Mutating a minibinder against a bacterial YkgJ family cysteine cluster protein

Target sequence: MFDPKDPIPQRPDRMPPGQILATCQRCRATCCTYMAIEIDAPTTLADFENIRWYCAHKQTWVFKDAGSWFVVFATPCEQLQADYTCGIYDTRPQVCREHKFGECDYFLRGEFDLELRSLEAVEAYLRQRFPSHYRKQTRRTARRRGRAPGGEGATGGA

Starting binder sequence: QQQRRNRRDRRPMTREERRIYFAIKRFLRISYRLIRYLRFLLREAAQEGDLSGDEQRELAAIRQIIRQLLDRRAPAYELLSYLRRNFYVPPQ

Predicted starting complex, target first:
């Protein structure tokens, strides 16, 4: 993963091949360390069950930007070499061939509209998005567990 | 739960409905890439300091293009979601 504090390189359209390679090496070939796959936009609480499932896994998170939702799997490509080059560059998959230098994350940067990096983050987002439902669930959980240490008044009932 | 059961009542898409579905997906993918690039151009311009009147008009046009893309993406995504809920769509 590249350092987000690195200066954004200028004029990627004017870079010769050697400078392009050096830039990708400085980036540490971040684009070869994850897969981002577009998913259906969740609109109901039930739709978010899949988001909860994804974000319960290691190295897996979800982001939304410009209305599109993506799941990300942070897993390095096996073809990524120690010098940050692609071992199959000339025959790389189509998604990699469509990935243009200068239009990648190292250049475009910027925050996504929403990032959900853990199951805890998803649940916090759901409390804000569906407050009535989540408040009811919280009350039911507290009642079932009984009195929490530190003075919750509710008794856990069967 | 009820929503999961209703998904099993979906019919297959016709050939034309599939064509529309994938055309919407292509539009959403392409417009997203364009929005990211246009946002980058706005960030670059913000770093350059004082801007001429011509430059200010160009940036305003870029912002308007982004707004128009976002405005079109919202109903396109709602239609895509509707199609996924009401028709059987092969996994992709």
């Amino acid at each position: 993963m590249f350092d987000p504090k690195d200066p954004i390189p200028q004029r990627p359209d004017r870079m010769p091949p050697g400078q392009i390679l050096a830039t990708c090496q400085r980036c540490r070939a971040t684009c070869c360390t994850y897969m981002a796959i577009e998913i259906d936009a969740p609109t109901t609480l039930a739709d978010f069950e899949n988001i909860r499932w994804y974000c319960a896994h290691k190295q897996t998170w979800v982001f939304k930007d410009a209305g599109s939702w993506f799941v990300v799997f942070a897993t390095p490509c096996e073809q990524l070499q120690a010098d940050y080059t692609c071992g199959i560059y000339d025959t790389r998959p189509q998604v990699c061939r469509e990935h243009k230098f200068g239009e990648c994350d190292y250049f475009l940067r910027g925050e996504f509209d929403l990032e959900l990096r853990s199951l805890e983050a998803v649940e916090a987002y759901l409390r804000q998005r569906f407050p009535s439902h989540y408040r009811k669930q919280t009350r039911r959980t507290a009642r079932r567990r009984g009195r929490a240490p530190g003075g919750e008044g509710a008794t856990g009932g069967a | 739960q009820q929503q999961r059961r209703n998904r099993r009542d979906r019919r297959p898409m016709t050939r034309e409905e599939r064509r529309i579905y994938f055309a919407i997906k292509r539009f959403l993918r392409i417009s997203y890439r364009l929005i990211r690039y246009l946002r980058f151009l706005l960030r670059e311009a913000a770093q350059e300091g004082d801007l001429s009147g011509d430059e200010q008009r160009e940036l305003a046009a870029i912002r308007q293009i982004i707004r128009q893309l976002l405005d079109r993406r919202a109903p396109a995504y709602e239609l895509l979601s509707y199609l996924r809920r009401n028709f059987y769509v092969p996994p992709q």

Every structure here, and every gain, loss or tie, is a computed estimate rather than a measurement.

What happens when the binder changes tyrosine 37 to isoleucine and arginine 39 to lysine? Both sit in its first helix, where Tyr37 grazes the target's Leu108 and Arg39 forms a salt bridge with the target's Asp65.

Result: Predicted binding is about the same. Ile37 rests against the target's Glu103 and Leu108, while Lys39 pairs with Asp65 and Asp113, so keeping the positive charge may suffice here. The starting design remains the template, the best design so far, on which each round builds.

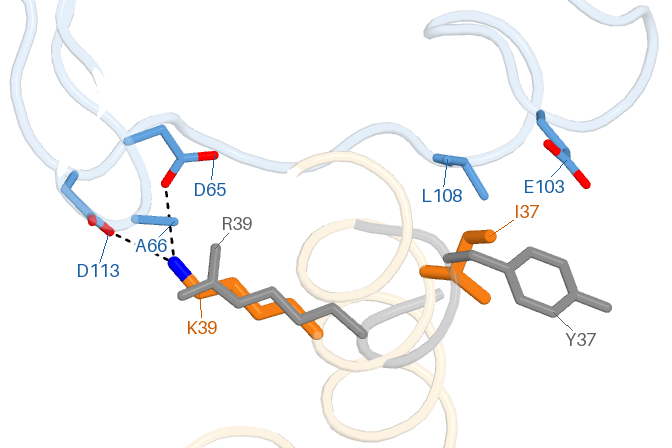
Tyrosine 37 to isoleucine and arginine 39 to lysine near the target's Asp65, Glu103, Leu108 and Asp113, with old side chains gray, new ones orange and target residues blue. These views use one predicted model apiece and draw its polar contacts as dashes; the text goes by what most predictions agree on, which may be fewer bonds.

How does the binder fare with arginine 7 to serine and phenylalanine 40 to tryptophan? Arg7, in a loop, has no lasting contact, while Phe40, in the first helix, lies against the target's Phe107 and Leu108.

Result: The predicted effect is negative, and no reliable binding arrangement emerges. Tryptophan may be too bulky for this hydrophobic patch. The template stays.

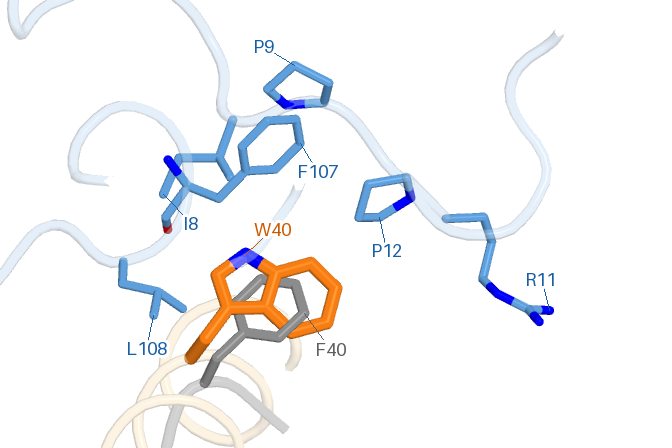
Phenylalanine 40 to tryptophan near the target's Pro12, Phe107 and Leu108.

What follows from arginine 36 to glycine and tyrosine 77 to glutamate? The binder's Arg36, in the first helix, pairs with the target's Asp105 and leans on Leu108. Its Tyr77, in the second, contacts the target's Ala41 and Ser68.

Result: The variant is predicted to bind far more weakly, with no dependable placement, and is dropped. Glycine removes a side chain and can loosen a helix, while glutamate brings negative charge toward an acidic surface. Either could be responsible.

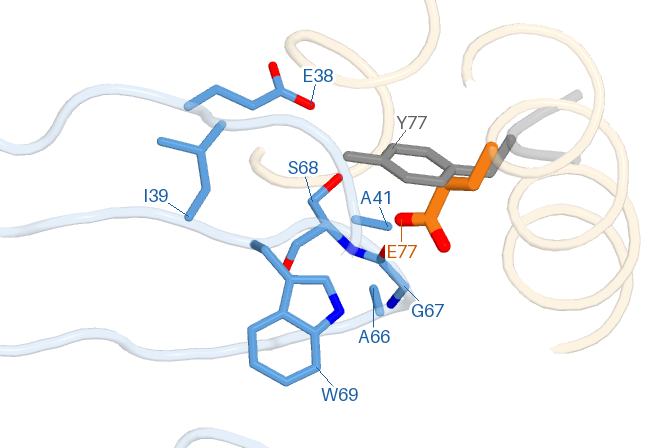
Tyrosine 77 to glutamate, overlaid on the template's pose, near the target's Glu38, Ala41 and Ser68.

What about arginine 36 to proline with leucine 70 to proline? The binder's Arg36 contacts the target's Asp105 and Leu108, and its second-helix Leu70 touches the target's Ala66.

Result: The predicted effect is strongly negative, leaving the complex uncertain and the template unchanged. Proline lacks the backbone hydrogen that helices rely on, so both helices are probably disturbed.

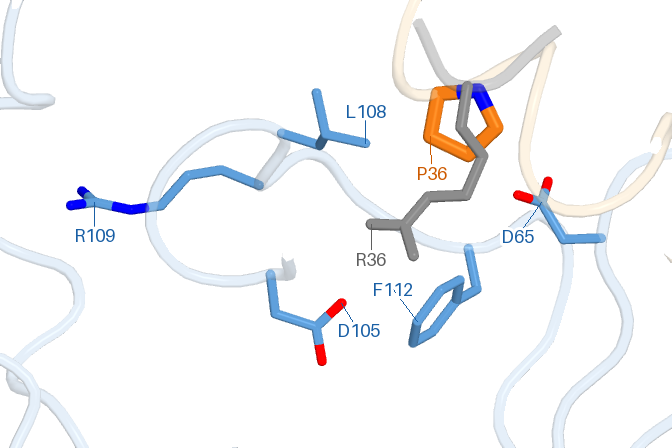
Arginine 36 to proline, overlaid on the template's pose, near the target's Asp105 and Leu108.

What do tyrosine 32 to glutamine and arginine 84 to aspartate do? The binder's first-helix Tyr32 hydrogen-bonds to the target's Asp65 and nestles against Ala66 and Phe70. Its second-helix Arg84 forms a salt bridge with the target's Asp40.

Result: Predicted binding falls sharply, with no trustworthy pose, and the pair is discarded. Glutamine probably cannot replace the ring's packing, and aspartate may repel Asp40.

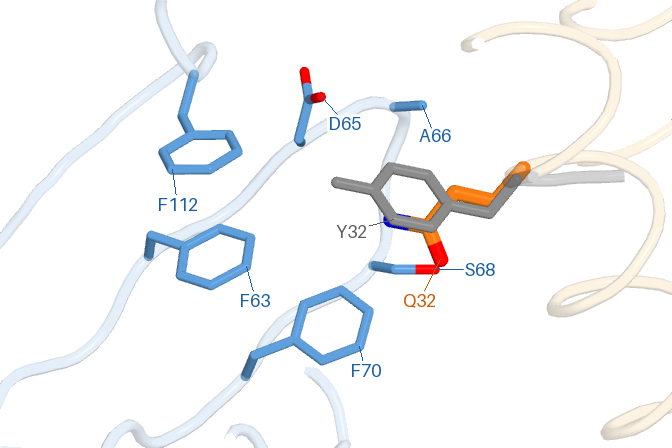
Tyrosine 32 to glutamine, overlaid on the template's pose, near the target's Asp65, Ala66 and Phe70.

How does the binder respond to arginine 7 to proline and phenylalanine 40 to valine? Arg7 has no regular partner, and Phe40 meets the target's Phe107 and Leu108.

Result: The predicted effect is neutral, so the template stays. Val40 keeps both contacts, suggesting that a small hydrophobic side chain is enough. Elsewhere, new contacts include a salt bridge from the binder's Arg39 to the target's Glu111.

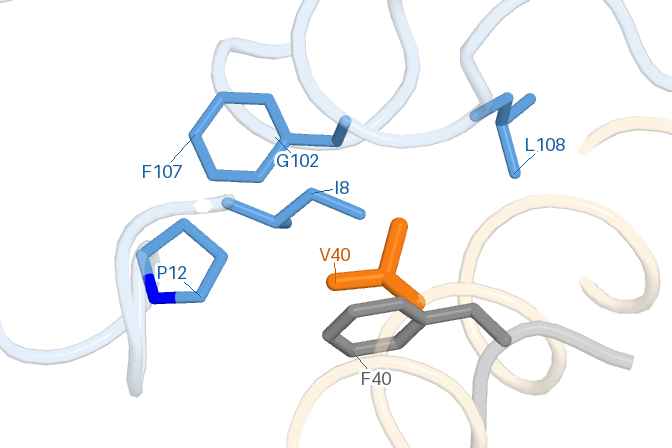
Phenylalanine 40 to valine near the target's Phe107 and Leu108.

What comes of arginine 36 to phenylalanine and tyrosine 37 to leucine? The binder's Arg36 reaches the target's Asp105 and Leu108, and its Tyr37 only brushes Leu108.

Result: This binder is predicted to bind much more weakly, cannot be placed reliably, and is set aside. Isoleucine was tolerated at 37, so suspicion falls on losing Arg36, whose flexible, charged side chain may suit this spot better than a ring.

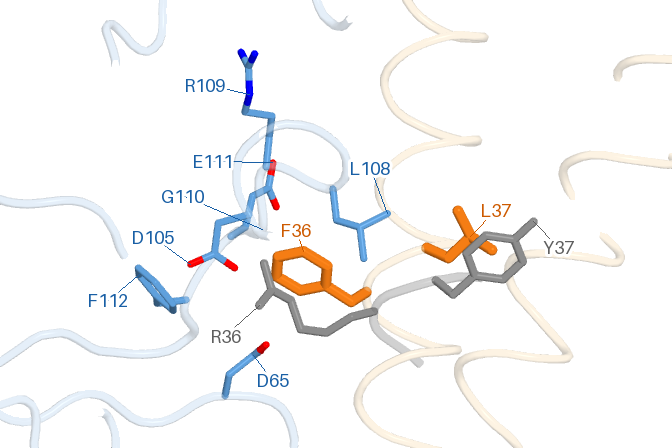
Arginine 36 to phenylalanine and tyrosine 37 to leucine near the target's Asp105 and Leu108.

What happens with arginine 7 to histidine and arginine 84 to aspartate? The binder's Arg7 makes no steady contact, while its Arg84 pairs with the target's Asp40.

Result: The predicted effect is negative, the pose is unresolved, and the template stays. Charge reversal at 84 is the likelier cause. The larger drop when it accompanied glutamine at 32 suggests that losing Tyr32 has its own cost.

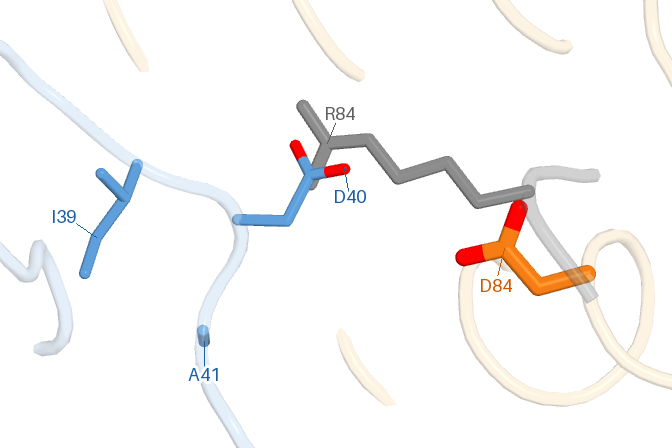
Arginine 84 to aspartate near the target's Asp40.

How about isoleucine 35 to phenylalanine and arginine 84 to tyrosine? The binder's first-helix Ile35 touches the target's Ala66, and its Arg84 pairs with the target's Asp40.

Result: The variant is predicted to bind more weakly, without a settled pose, and is not kept. Tyrosine cannot form the salt bridge, and phenylalanine may crowd Ala66.

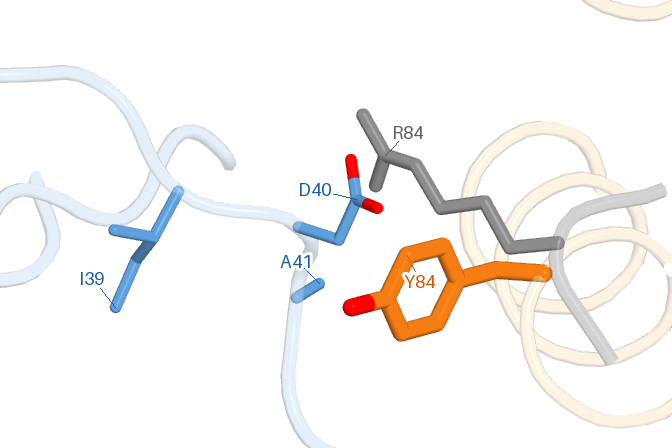
Arginine 84 to tyrosine near the target's Asp40.

What follows from arginine 39 to histidine and arginine 73 to valine? The binder's Arg39 pairs with the target's Asp65. Its second-helix Arg73 hydrogen-bonds to the target's Ser68 and the backbone of Ala66.

Result: The predicted effect is strongly negative, no convincing complex forms, and the template stays. Histidine, unlike lysine, is short and mostly uncharged, and valine's side chain cannot hydrogen-bond, so both sets of polar contacts are probably lost.

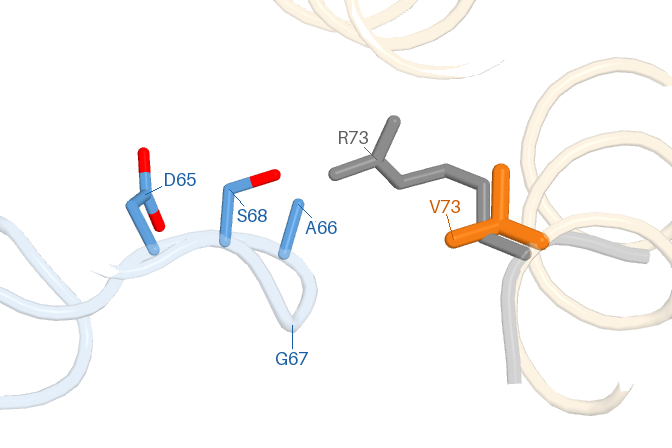
Arginine 73 to valine, overlaid on the template's pose, near the target's Ala66 and Ser68.

What do tyrosine 37 to arginine and glutamate 44 to glutamine do? These first-helix binder residues only skim the target's Leu108 and Gln10, respectively.

Result: The variant is predicted to bind more tightly and becomes the template. Arg37 forms a salt bridge with the target's Glu103, Gln44 rests on the target's Arg11, and the binder's Arg43 gains a bridge to Glu111. Both mutations make the binder more positive, which plausibly suits this acidic face.

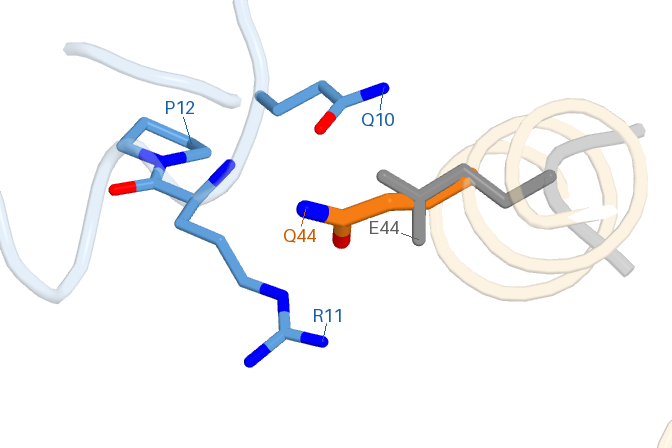
Glutamate 44 to glutamine near the target's Gln10, Arg11 and Pro12.

What comes of tyrosine 32 to methionine and arginine 43 to histidine? The binder's Tyr32 contacts the target's Asp65, Ala66 and Phe70. Its first-helix Arg43 touches the target's Ile8, hydrogen-bonds to the Leu108 backbone and pairs with Glu111.

Result: Predicted binding is far weaker, with no reliable pose, and the template stays. Methionine lacks tyrosine's ring and hydroxyl, and histidine lacks arginine's reach and steady charge, so either may contribute.

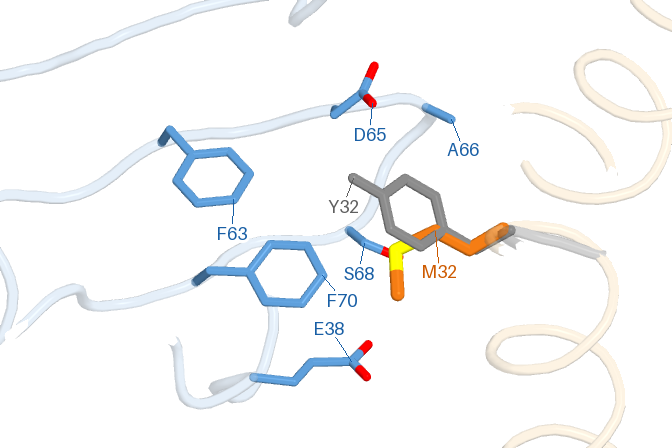
Tyrosine 32 to methionine, overlaid on the template's pose, near the target's Asp65, Ala66 and Phe70.

How does the binder fare with phenylalanine 40 to valine and serine 81 to threonine? Phe40 now lies against the target's Pro12, Phe107 and Leu108, and second-helix Ser81 grazes the target's Ala41 and Thr43.

Result: The predicted effect is positive, and both mutations join the template. Val40 keeps Phe107 and Leu108, while Thr81 just brushes Thr43. The binder's Gln44 and Gln47 gain contacts with the target's Pro7, Pro9 and Gln10, though its Arg36 loses Asp105. Valine may let the helix settle closer, but it was neutral in an earlier pairing, so the credit is uncertain.

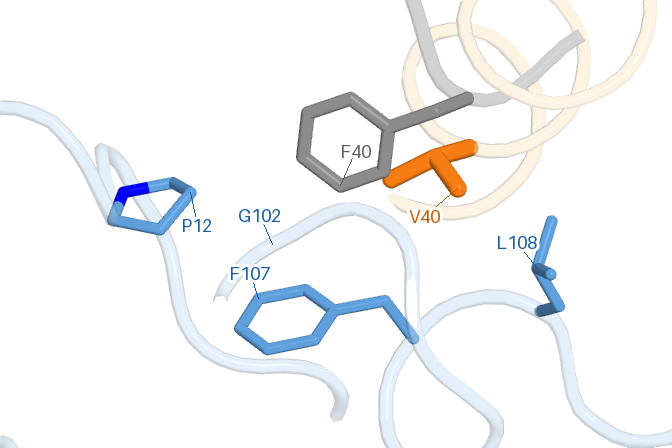
Phenylalanine 40 to valine near the target's Pro12, Phe107 and Leu108.

What about arginine 29 to lysine and tyrosine 77 to isoleucine? The binder's first-helix Arg29 has no lasting partner, while its Tyr77 touches the target's Gly67 and hydrogen-bonds to Ser68.

Result: This design is predicted to bind more tightly and takes over as the template. Lys29 forms a salt bridge with the target's Glu98, and Ile77 keeps only the Gly67 contact. The new bridge may outweigh the lost hydrogen bonds, though neither mutation is tested alone.

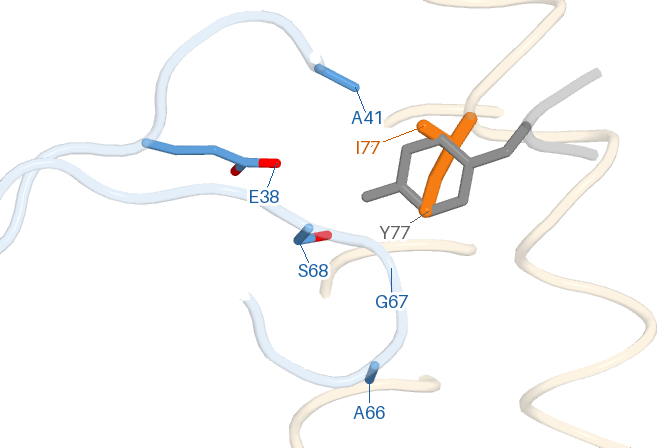
Tyrosine 77 to isoleucine near the target's Gly67 and Ser68.

What happens with arginine 72 to glutamate and glutamate 78 to lysine? Neither of these residues in the binder's second helix steadily touches the target.

Result: Predicted binding hardly moves, and the template stays. The new residues also lack partners, which probably explains why reversing their charges matters little.

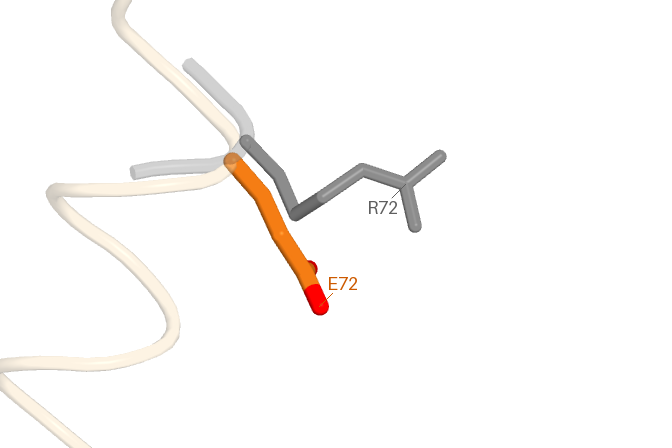
Arginine 72 to glutamate, with no target residue close enough to draw.

What follows from aspartate 54 to alanine and isoleucine 65 to arginine? Both lie in the binder's second helix, without regular target contacts.

Result: The predicted effect is neutral, and the template stays. Neither replacement engages the target, so added positive charge seems to do little without a partner.

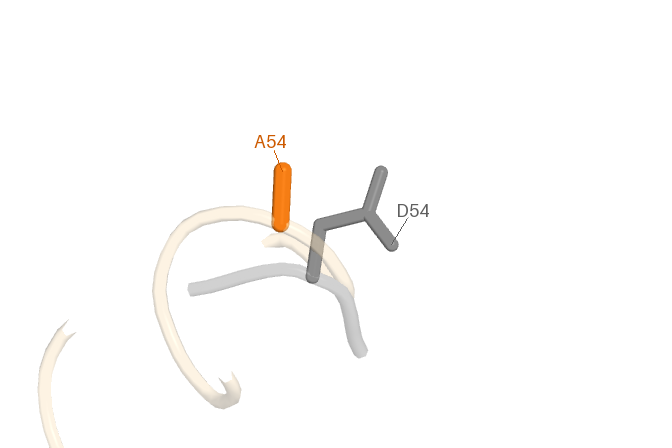
Aspartate 54 to alanine, with no target residue close enough to draw.

The best design carries Lys29, Arg37, Val40, Gln44, Ile77 and Thr81, and is predicted to bind far more tightly than the start.

Final binder sequence: QQQRRNRRDRRPMTREERRIYFAIKRFLKISYRLIRRLRVLLRQAAQEGDLSGDEQRELAAIRQIIRQLLDRRAPAIELLTYLRRNFYVPPQ

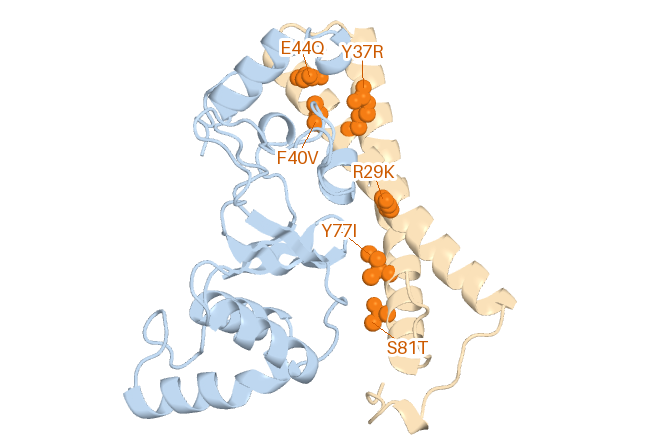
The final complex, with the target pale blue, the binder pale orange and the mutated side chains as orange spheres.

The predictions favor long, positive binder side chains facing the target's acids: Lys29 at Glu98, Arg33 and Arg37 at Glu103, Arg39 at Asp65 and Glu111, Arg43 at Glu111, Arg84 at Asp40 and Arg85 at Asp47. They favor keeping the binder's Tyr32 against the target's Asp65, Ala66 and Phe70, Arg36 against Leu108, and a hydrophobic residue no larger than phenylalanine at 40, against Phe107 and Leu108. Hydrogen bonds complete the interface, from the binder's Arg73 to the target's Ala66 and Ser68, and from its Gln44 and Gln47 to the backbone of Pro9 and Ile8.

Although all mutations come in pairs, the predictions argue against proline or glycine in the contacting helices, acidic residues at binder positions 77 and 84, tryptophan at 40, and histidine in place of salt-bridging arginines.